# Fitting a minibinder to RsfS, one mutation at a time

An aspartate sits on a strand of the ribosomal silencing factor RsfS from Chlorobiaceae, a negative charge among leucines and valines. The surface around it, made of strands, loops and a helical stretch, is the target for a 76-residue minibinder.

The target sequence: MKSEHESNEAMVQEIEESELLAQRIAELALEKKCEVVKILDVRGLTSITDFFVIATADSERKAKASADHILDELRTEEGERPLHVEGLDSQHWILLDYVDVVVHLFLPDERRFYDLESLWSDAPTTLVG

The starting binder: PSPSGLSPEEKEERARENNKIWLKEMKQLSEALLEAKKKGNKKRYEKLKKVFREGLYNLKGDEEILKKMKEVLKSQ

Co-folded model of the target and the binder:
């Protein structure tokens, strides 16, 4: 009776691939000094995506650099390409749609103005930095 | 003045109002998506999903997307 072995990985439990992606994206945003980086877990609130990653970049240059960094590193490390990218030309609100994770990079005034987080006020939220 | 005949201040006020409508419609779409999934209404679910993503991609919340969002929420 050897059909059921416990995992030898010391109780490592599955973090869904989308959650690992959200964590990696938040990390990449922090590497570019984005602020108030949050991961919103919307798996129980909608079926459109698993996570939102929302971050503040304090200038257009930082927003663009952060978006490019995320795009480049995910392509190189994971082979991940976004389904859609929006806002790269204005750089005040950039959206990267990775299907199971949607990334929002805002300048400070735009983050407050659009108040996108209010849609998901009931979501479990992790402040990463 | 702009081609629309609105001052910069009037344009900003309209943008704020459009954003309030956009947030309301996105919230209602999110709720309708959950309901359609619970009921197994695949056709409505896919229609709502498409409009929801279009709403996300329209960061300005222009009047065309707001109208489309209202229309899909009214339909069965």
């Amino acid at each position: 009776m050897k059909s059921e072995h416990e995992s030898n990985e010391a109780m490592v439990q599955e973090i869904e691939e989308s959650e690992l992606l959200a964590q990696r994206i938040a990390e990449l945003a922090l590497e570019k000094k984005c602020e108030v980086v949050k991961i919103l877990d919307v798996r129980g609130l909608t079926s459109i995506t698993d996570f939102f990653v929302i971050a503040t970049a304090d200038s257009e240059r930082k927003a663009k650099a952060s978006a490019d960094h995320i795009l480049d590193e995910l392509r190189t490390e994971e082979g991940e390409r976004p389904l859609h990218v929006e806002g790269l030309d204005s750089q005040h609100w950039i959206l990267l749609d990775y299907v199971d994770v949607v990334v929002h990079l805002f300048l400070p005034d735009e983050r407050r103005f659009y108040d996108l987080e209010s849609l998901w006020s009931d979501a479990p939220t992790t402040l990463v930095g | 003045p702009s081609p629309s005949g609105l001052s910069p201040e009037e344009k900003e006020e309209r943008a704020r109002e459009n954003n309030k409508i956009w947030l309301k419609e996105m919230k209602q779409l999110s709720e309708a998506l959950l309901e359609a999934k619970k009921k197994g209404n695949k056709k409505r679910y896919e229609k709502l999903k498409k409009v929801f993503r279009e709403g996300l991609y329209n960061l300005k919340g222009d009047e065309e997307i707001l109208k489309k969002m209202k229309e899909v929420l009214k339909s069965q």

All structures and outcomes here are computed predictions, with no laboratory measurement behind them.

The binder's first helix runs along the target from Phe113 to Trp120 and reaches the loop spanning Leu45 to Ile48. Its second helix meets that same loop and the strands around the aspartate, Asp97. Each trial makes one mutation in the working design, meaning the best binder so far.

## 1. What does Leu23→Lys do in the first helix?

Binder Leu23 rests against target Asp115 and Leu119. With lysine in its place, predicted affinity increases greatly, and the mutation enters the working design.

Lys23 forms a salt bridge with target Asp115 and hydrogen bonds to Ser118 and the backbone of Tyr114 and Asp115. Elsewhere, binder Leu56 gains contact with target Phe52, while binder Asn19 and Met26 give up some contacts. The likely explanation is that this oxygen-rich patch suits a positively charged hydrogen-bond donor better than a hydrocarbon.

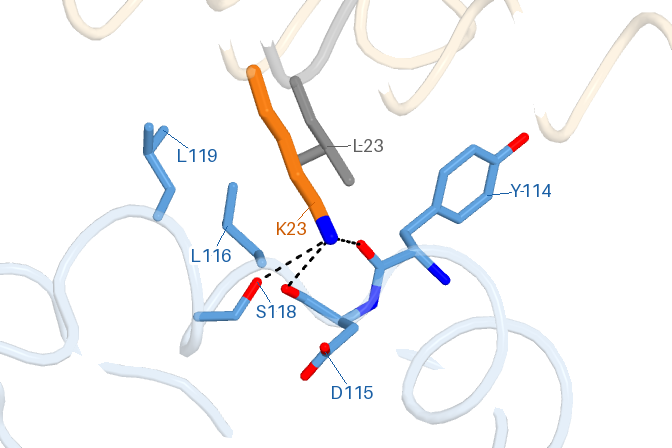
Leu23→Lys, with the old side chain in gray, the new one in orange, and target Tyr114, Asp115, Leu116, Ser118 and Leu119 in blue. Throughout, dashed lines are the polar contacts of just the one model drawn; the text follows the consensus of the predictions, so the two can differ.

## 2. How does Asn58→Ala play out?

Binder Asn58 lies in the loop after the second helix and has no lasting contact with the target. Trimming it to alanine is predicted to be harmful, so asparagine stays.

Ala58 also lacks a steady partner. Binder Leu59 gains contact with target Glu86, but binder Trp22 and Leu56 lose target Leu119 and Phe52, respectively. The effect may be indirect, through the shape of the loop.

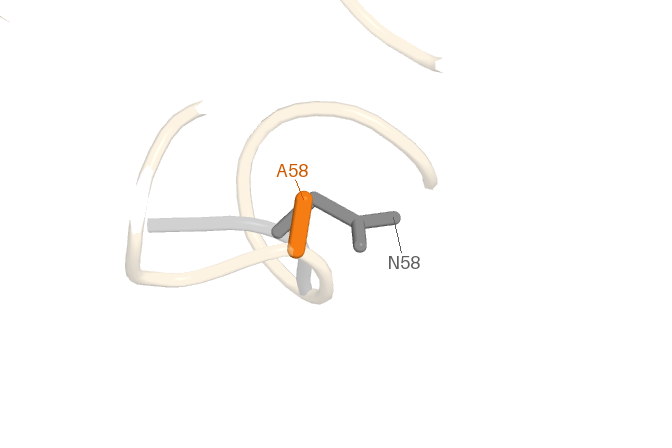
Asn58→Ala, with no target residue near enough to be shown.

## 3. What follows from Arg53→Asn?

From the second helix, binder Arg53 makes a salt bridge to target Asp97, lies against Ile48, and hydrogen bonds to the backbone of Ile48 and Val99. Predicted affinity decreases sharply with asparagine, and the mutation is dropped.

The variant cannot be placed reliably on the target, so its contacts are unknown. Short, neutral asparagine probably lacks both the reach and the charge to link these partners.

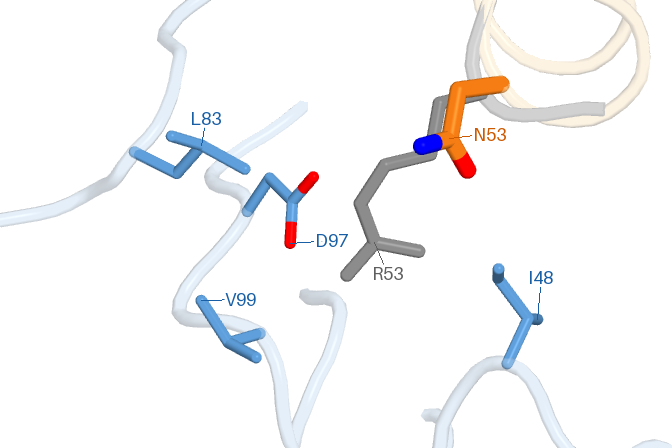
Arg53→Asn laid onto the earlier design's pose, near target Ile48, Leu83, Asp97 and Val99.

## 4. How does the design respond to Lys23→Phe?

Binder Lys23 has polar links to target Tyr114, Asp115 and Ser118. An aromatic ring here is predicted to be very harmful, and the working design keeps lysine.

Phe23 lies against target Tyr114, Asp115, Leu116 and Leu119, but the salt bridge and hydrogen bonds are gone. Covering this patch is apparently a poor substitute for pairing with its oxygens.

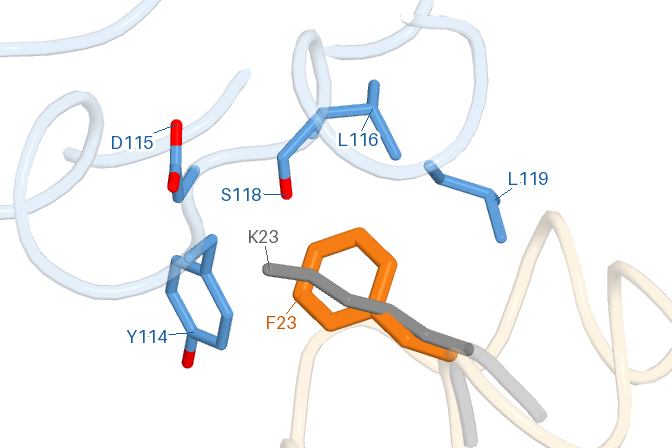
Lys23→Phe among target Tyr114, Asp115, Leu116, Ser118 and Leu119.

## 5. What happens with Trp22→Leu?

Binder Trp22, in the first helix, presses against target Leu116 and Leu119. The swap brings a large decrease in predicted affinity and is set aside.

Leu22 holds no consistent contact with the target, and neighboring Lys23 loses its hydrogen bond to the backbone of target Asp115. Binder Asn19 and Lys60 pick up contacts without making up the difference. Leucine is hydrophobic too, but seems too small to span the gap that tryptophan fills.

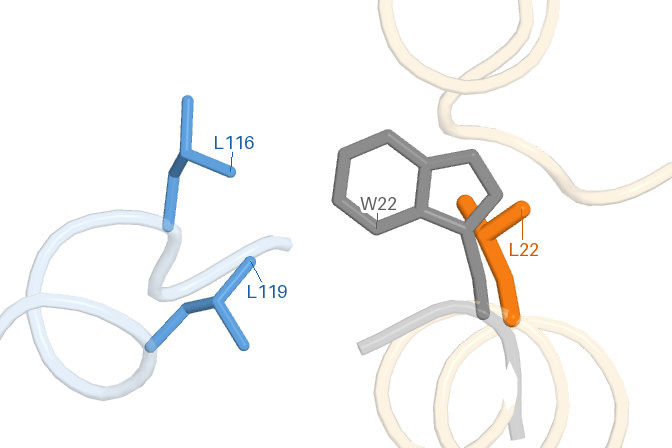
Trp22→Leu opposite target Leu116 and Leu119.

## 6. What does Lys60→Ile do in the loop?

Binder Lys60 only grazes target Tyr114. Replacing it with isoleucine is predicted to be strongly harmful, so lysine remains.

Ile60 settles against target Glu86, Trp93 and Leu95. Binder Leu56 trades target Phe52 for Trp93 and Leu95, and binder Leu34 loses target Thr46. These shifts suggest that the binder sits differently, though they do not clearly explain the penalty.

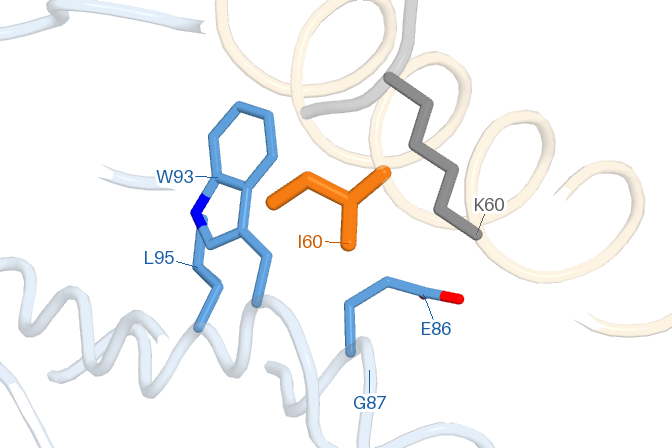
Lys60→Ile with the old binder laid onto the new pose, beside target Glu86, Gly87, Trp93 and Leu95.

## 7. How does Lys49→Phe fare?

Binder Lys49, in the second helix, leans on target Ile48. With phenylalanine, predicted affinity decreases steeply, leaving the working design unchanged.

Phe49 still touches target Ile48. Binder Asn19 gains target Phe113, while binder Lys23 loses its bond to the backbone of target Asp115. The local contacts offer little explanation, but a positive charge may be useful against this generally acidic target.

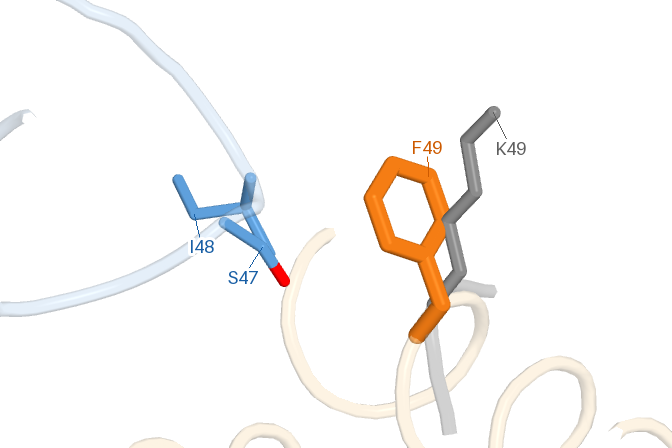
Lys49→Phe next to target Ser47 and Ile48.

## 8. What comes of Ala15→Lys?

Binder Ala15, in the first helix, touches target Phe113. Lysine is predicted to be helpful here, and it joins Lys23 in the working design.

Lys15 lies against the same ring, which binder Asn19 now contacts as well. No new salt bridge appears. The gain may come from lysine's long hydrocarbon stem offering the ring more surface, or from the added positive charge.

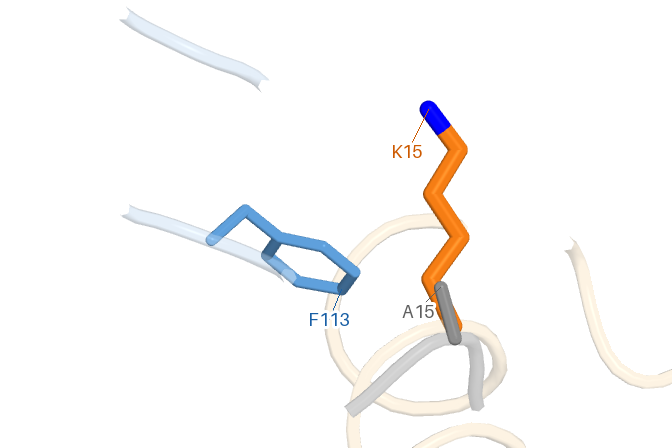
Ala15→Lys beside target Phe113.

## 9. Where does Met26→Phe lead?

Binder Met26, midway along the first helix, makes only glancing contact with target Leu119. A large decrease in predicted affinity follows the mutation, and methionine is retained.

Phe26 reaches target Trp120, binder Lys23 gains target Leu119, and binder Leu56 gains target Leu95 and Val102. These added contacts do not account for the result. Perhaps a rigid ring fits this space less comfortably than flexible methionine.

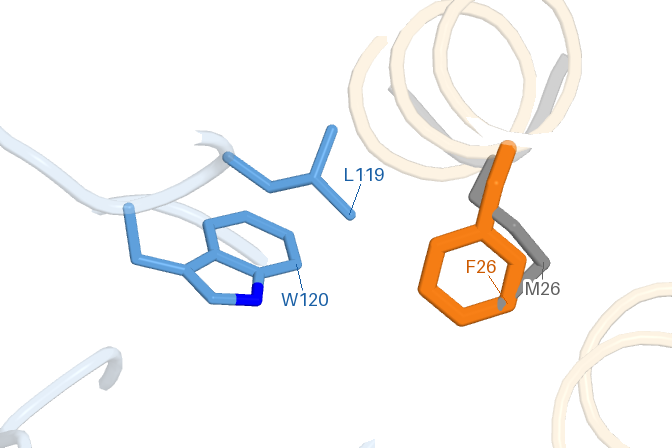
Met26→Phe near target Leu119 and Trp120.

## 10. What is the effect of Tyr57→Ser?

At the end of the second helix, binder Tyr57 lies across target His84, Leu95 and Asp97 and hydrogen bonds to that aspartate. Serine is predicted to be severely harmful and is not kept.

No dependable arrangement of the complex emerges. Serine has a hydroxyl too, but without the ring it presumably can neither cover the strands nor carry that hydroxyl out to target Asp97.

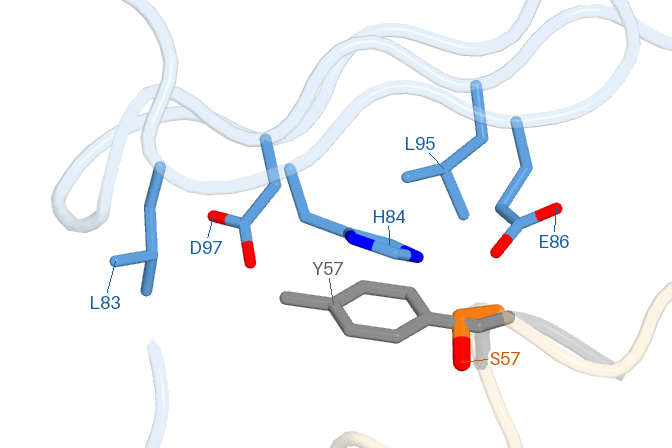
Tyr57→Ser with target Leu83, His84, Glu86, Leu95 and Asp97.

## 11. How does Asn19→Trp turn out?

Binder Asn19, in the first helix, sits against target Phe113 and Tyr114. Predicted affinity decreases with tryptophan, so the working design stays as it is.

Trp19 touches target Trp93 and Tyr114 and hydrogen bonds to the latter's backbone, while binder Leu59 gains target Glu86. Position 19 no longer touches target Phe113, however, and that loss may outweigh what the larger ring adds.

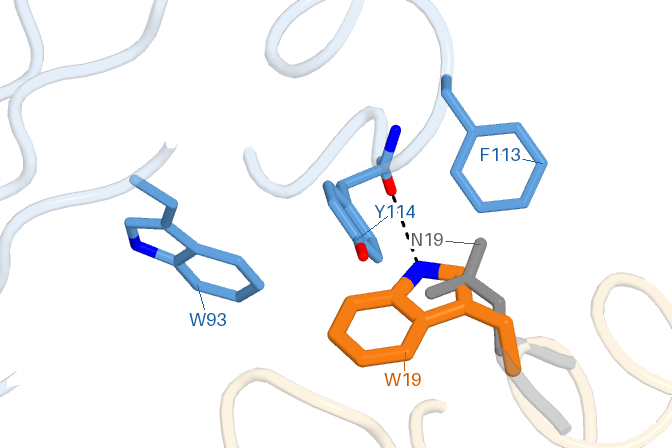
Asn19→Trp among target Trp93, Phe113 and Tyr114.

## 12. What happens with Ser30→Asn?

In the working design, Ser30 of the first helix rests against target Thr46 and Trp120. Asparagine increases predicted affinity and is carried forward with Lys15 and Lys23.

Asn30 stays against target Thr46 and hydrogen bonds both to it and to the backbone of Leu45. Binder Leu33, Leu34 and Tyr45 lose some contacts with the same target loop. The longer amide probably reaches the loop's polar groups well enough to repay those losses.

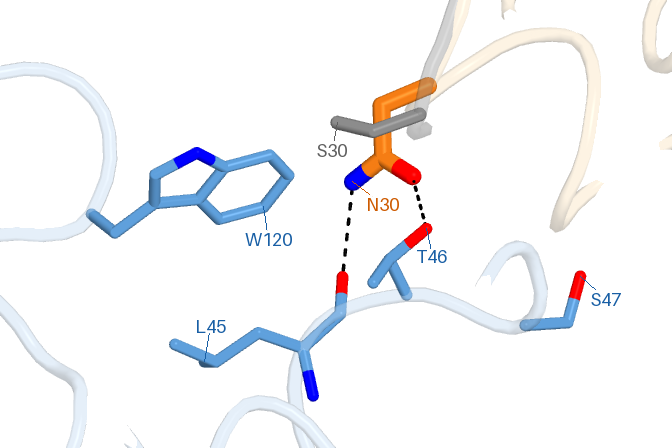
Ser30→Asn beside target Leu45, Thr46, Ser47 and Trp120.

## 13. What does Arg53→Pro do in the second helix?

Binder Arg53 still connects target Asp97 with the backbone of Ile48 and Val99. Proline is predicted to be very harmful, and arginine keeps its place.

As with asparagine, the binder's position on the target becomes uncertain. Proline may distort the helix, but the simplest reading of both variants is that arginine's salt bridge and hydrogen bonds are missed.

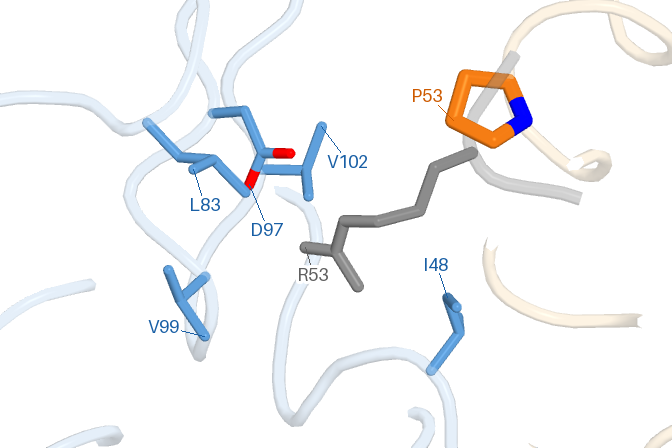
Arg53→Pro laid onto the earlier design's pose, near target Ile48, Leu83, Asp97, Val99 and Val102.

## 14. How does Lys60→Ile fare alongside Lys15 and Asn30?

Binder Lys60 still just brushes target Tyr114. Once again isoleucine greatly decreases predicted affinity and is left out.

This time Ile60 rests on target Tyr114, binder Asn19 bonds to the backbone of target Phe113, and binder Lys23 adds packing against target Asp115. Different contacts with a similar outcome hint that the binder's loop itself prefers a flexible, charged residue.

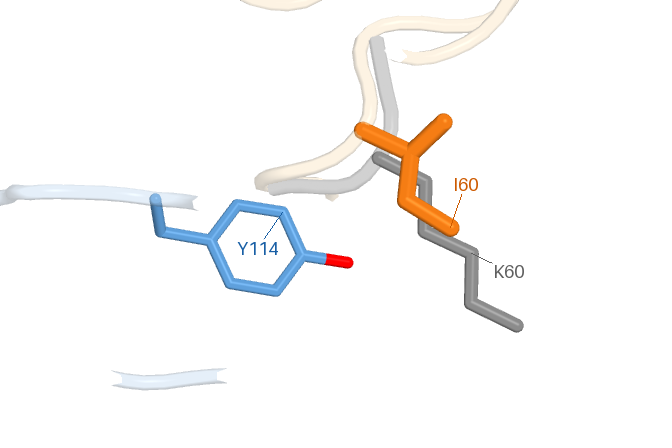
Lys60→Ile next to target Tyr114.

## 15. What follows from Asn30→Ile?

Binder Asn30 hydrogen bonds to target Thr46 and the backbone of Leu45. The mutation is predicted to be highly harmful, so the working design holds on to asparagine.

The modelled complex is too uncertain to read contacts from. Isoleucine is similar in size, but its branched, nonpolar side chain cannot hydrogen bond as serine and asparagine can, which likely makes it a poor partner for this loop.

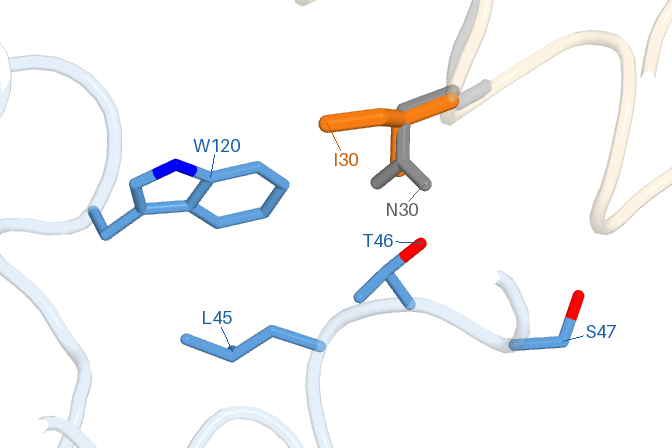
Asn30→Ile laid onto the earlier design's pose, by target Leu45, Thr46, Ser47 and Trp120.

## 16. What comes of Lys23→Leu?

Binder Lys23 now hydrogen bonds to target Ser118 and the backbone of Tyr114 and Asp115. Restoring the original leucine decreases predicted affinity, and lysine stays.

Leu23 only skims the patch. Binder Asn19 regains bonds to the backbone of target Phe113 and Tyr114, and binder Met26 takes over from Trp22 against target Leu119. As with phenylalanine, the likely cost is the loss of lysine's polar contacts.

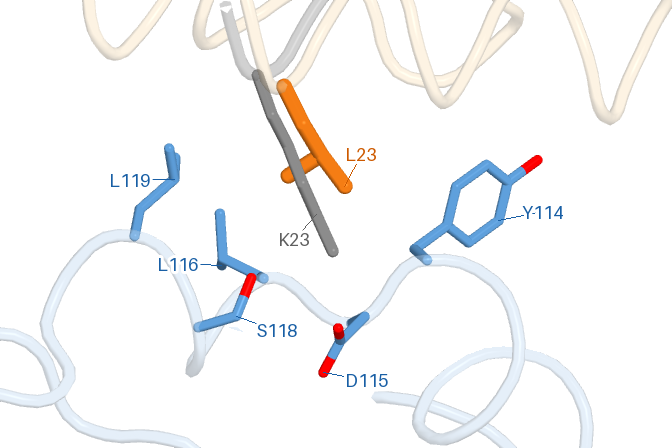
Lys23→Leu facing target Tyr114, Asp115, Leu116, Ser118 and Leu119.

## What RsfS wants from a binder

The best design combines Ala15→Lys, Leu23→Lys and Ser30→Asn. Its predicted affinity is far above that of the starting binder, and its interface is modelled with confidence.

The final sequence: PSPSGLSPEEKEERKRENNKIWKKEMKQLNEALLEAKKKGNKKRYEKLKKVFREGLYNLKGDEEILKKMKEVLKSQ

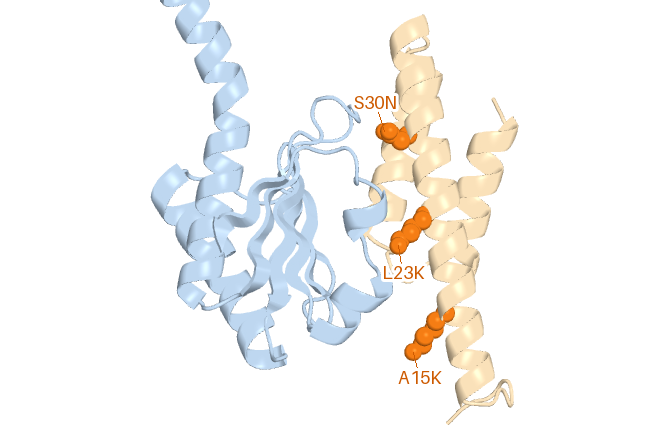
The whole final complex, with the target in pale blue, the binder in pale orange, and side chains that differ from the start as orange spheres.

The predictions favor long side chains anchoring the second helix around target Asp97: arginine at binder position 53 for its charge and its bonds to the target backbone, and tyrosine at 57 for its ring and hydroxyl. Nearby, binder Tyr45 meets target Ser47 and binder Phe52 meets target Ile48 and Trp120, though no trial tests either.

Along the first helix, they favor a large aromatic at 22 against target Leu116 and Leu119, and lysine at 23 for the oxygens around target Asp115 and Ser118. They also prefer lysine at 15 beside target Phe113, and asparagine at 30 to hydrogen bond with target Leu45 and Thr46.

They argue against shrinking the anchors at binder positions 22, 53 and 57, putting bulky rings at 19 or 26, or replacing the polar residues at 23, 30, 49, 58 and 60 with hydrophobic ones. On this surface, predicted affinity seems to depend more on matching the local chemistry than on touching more of the target.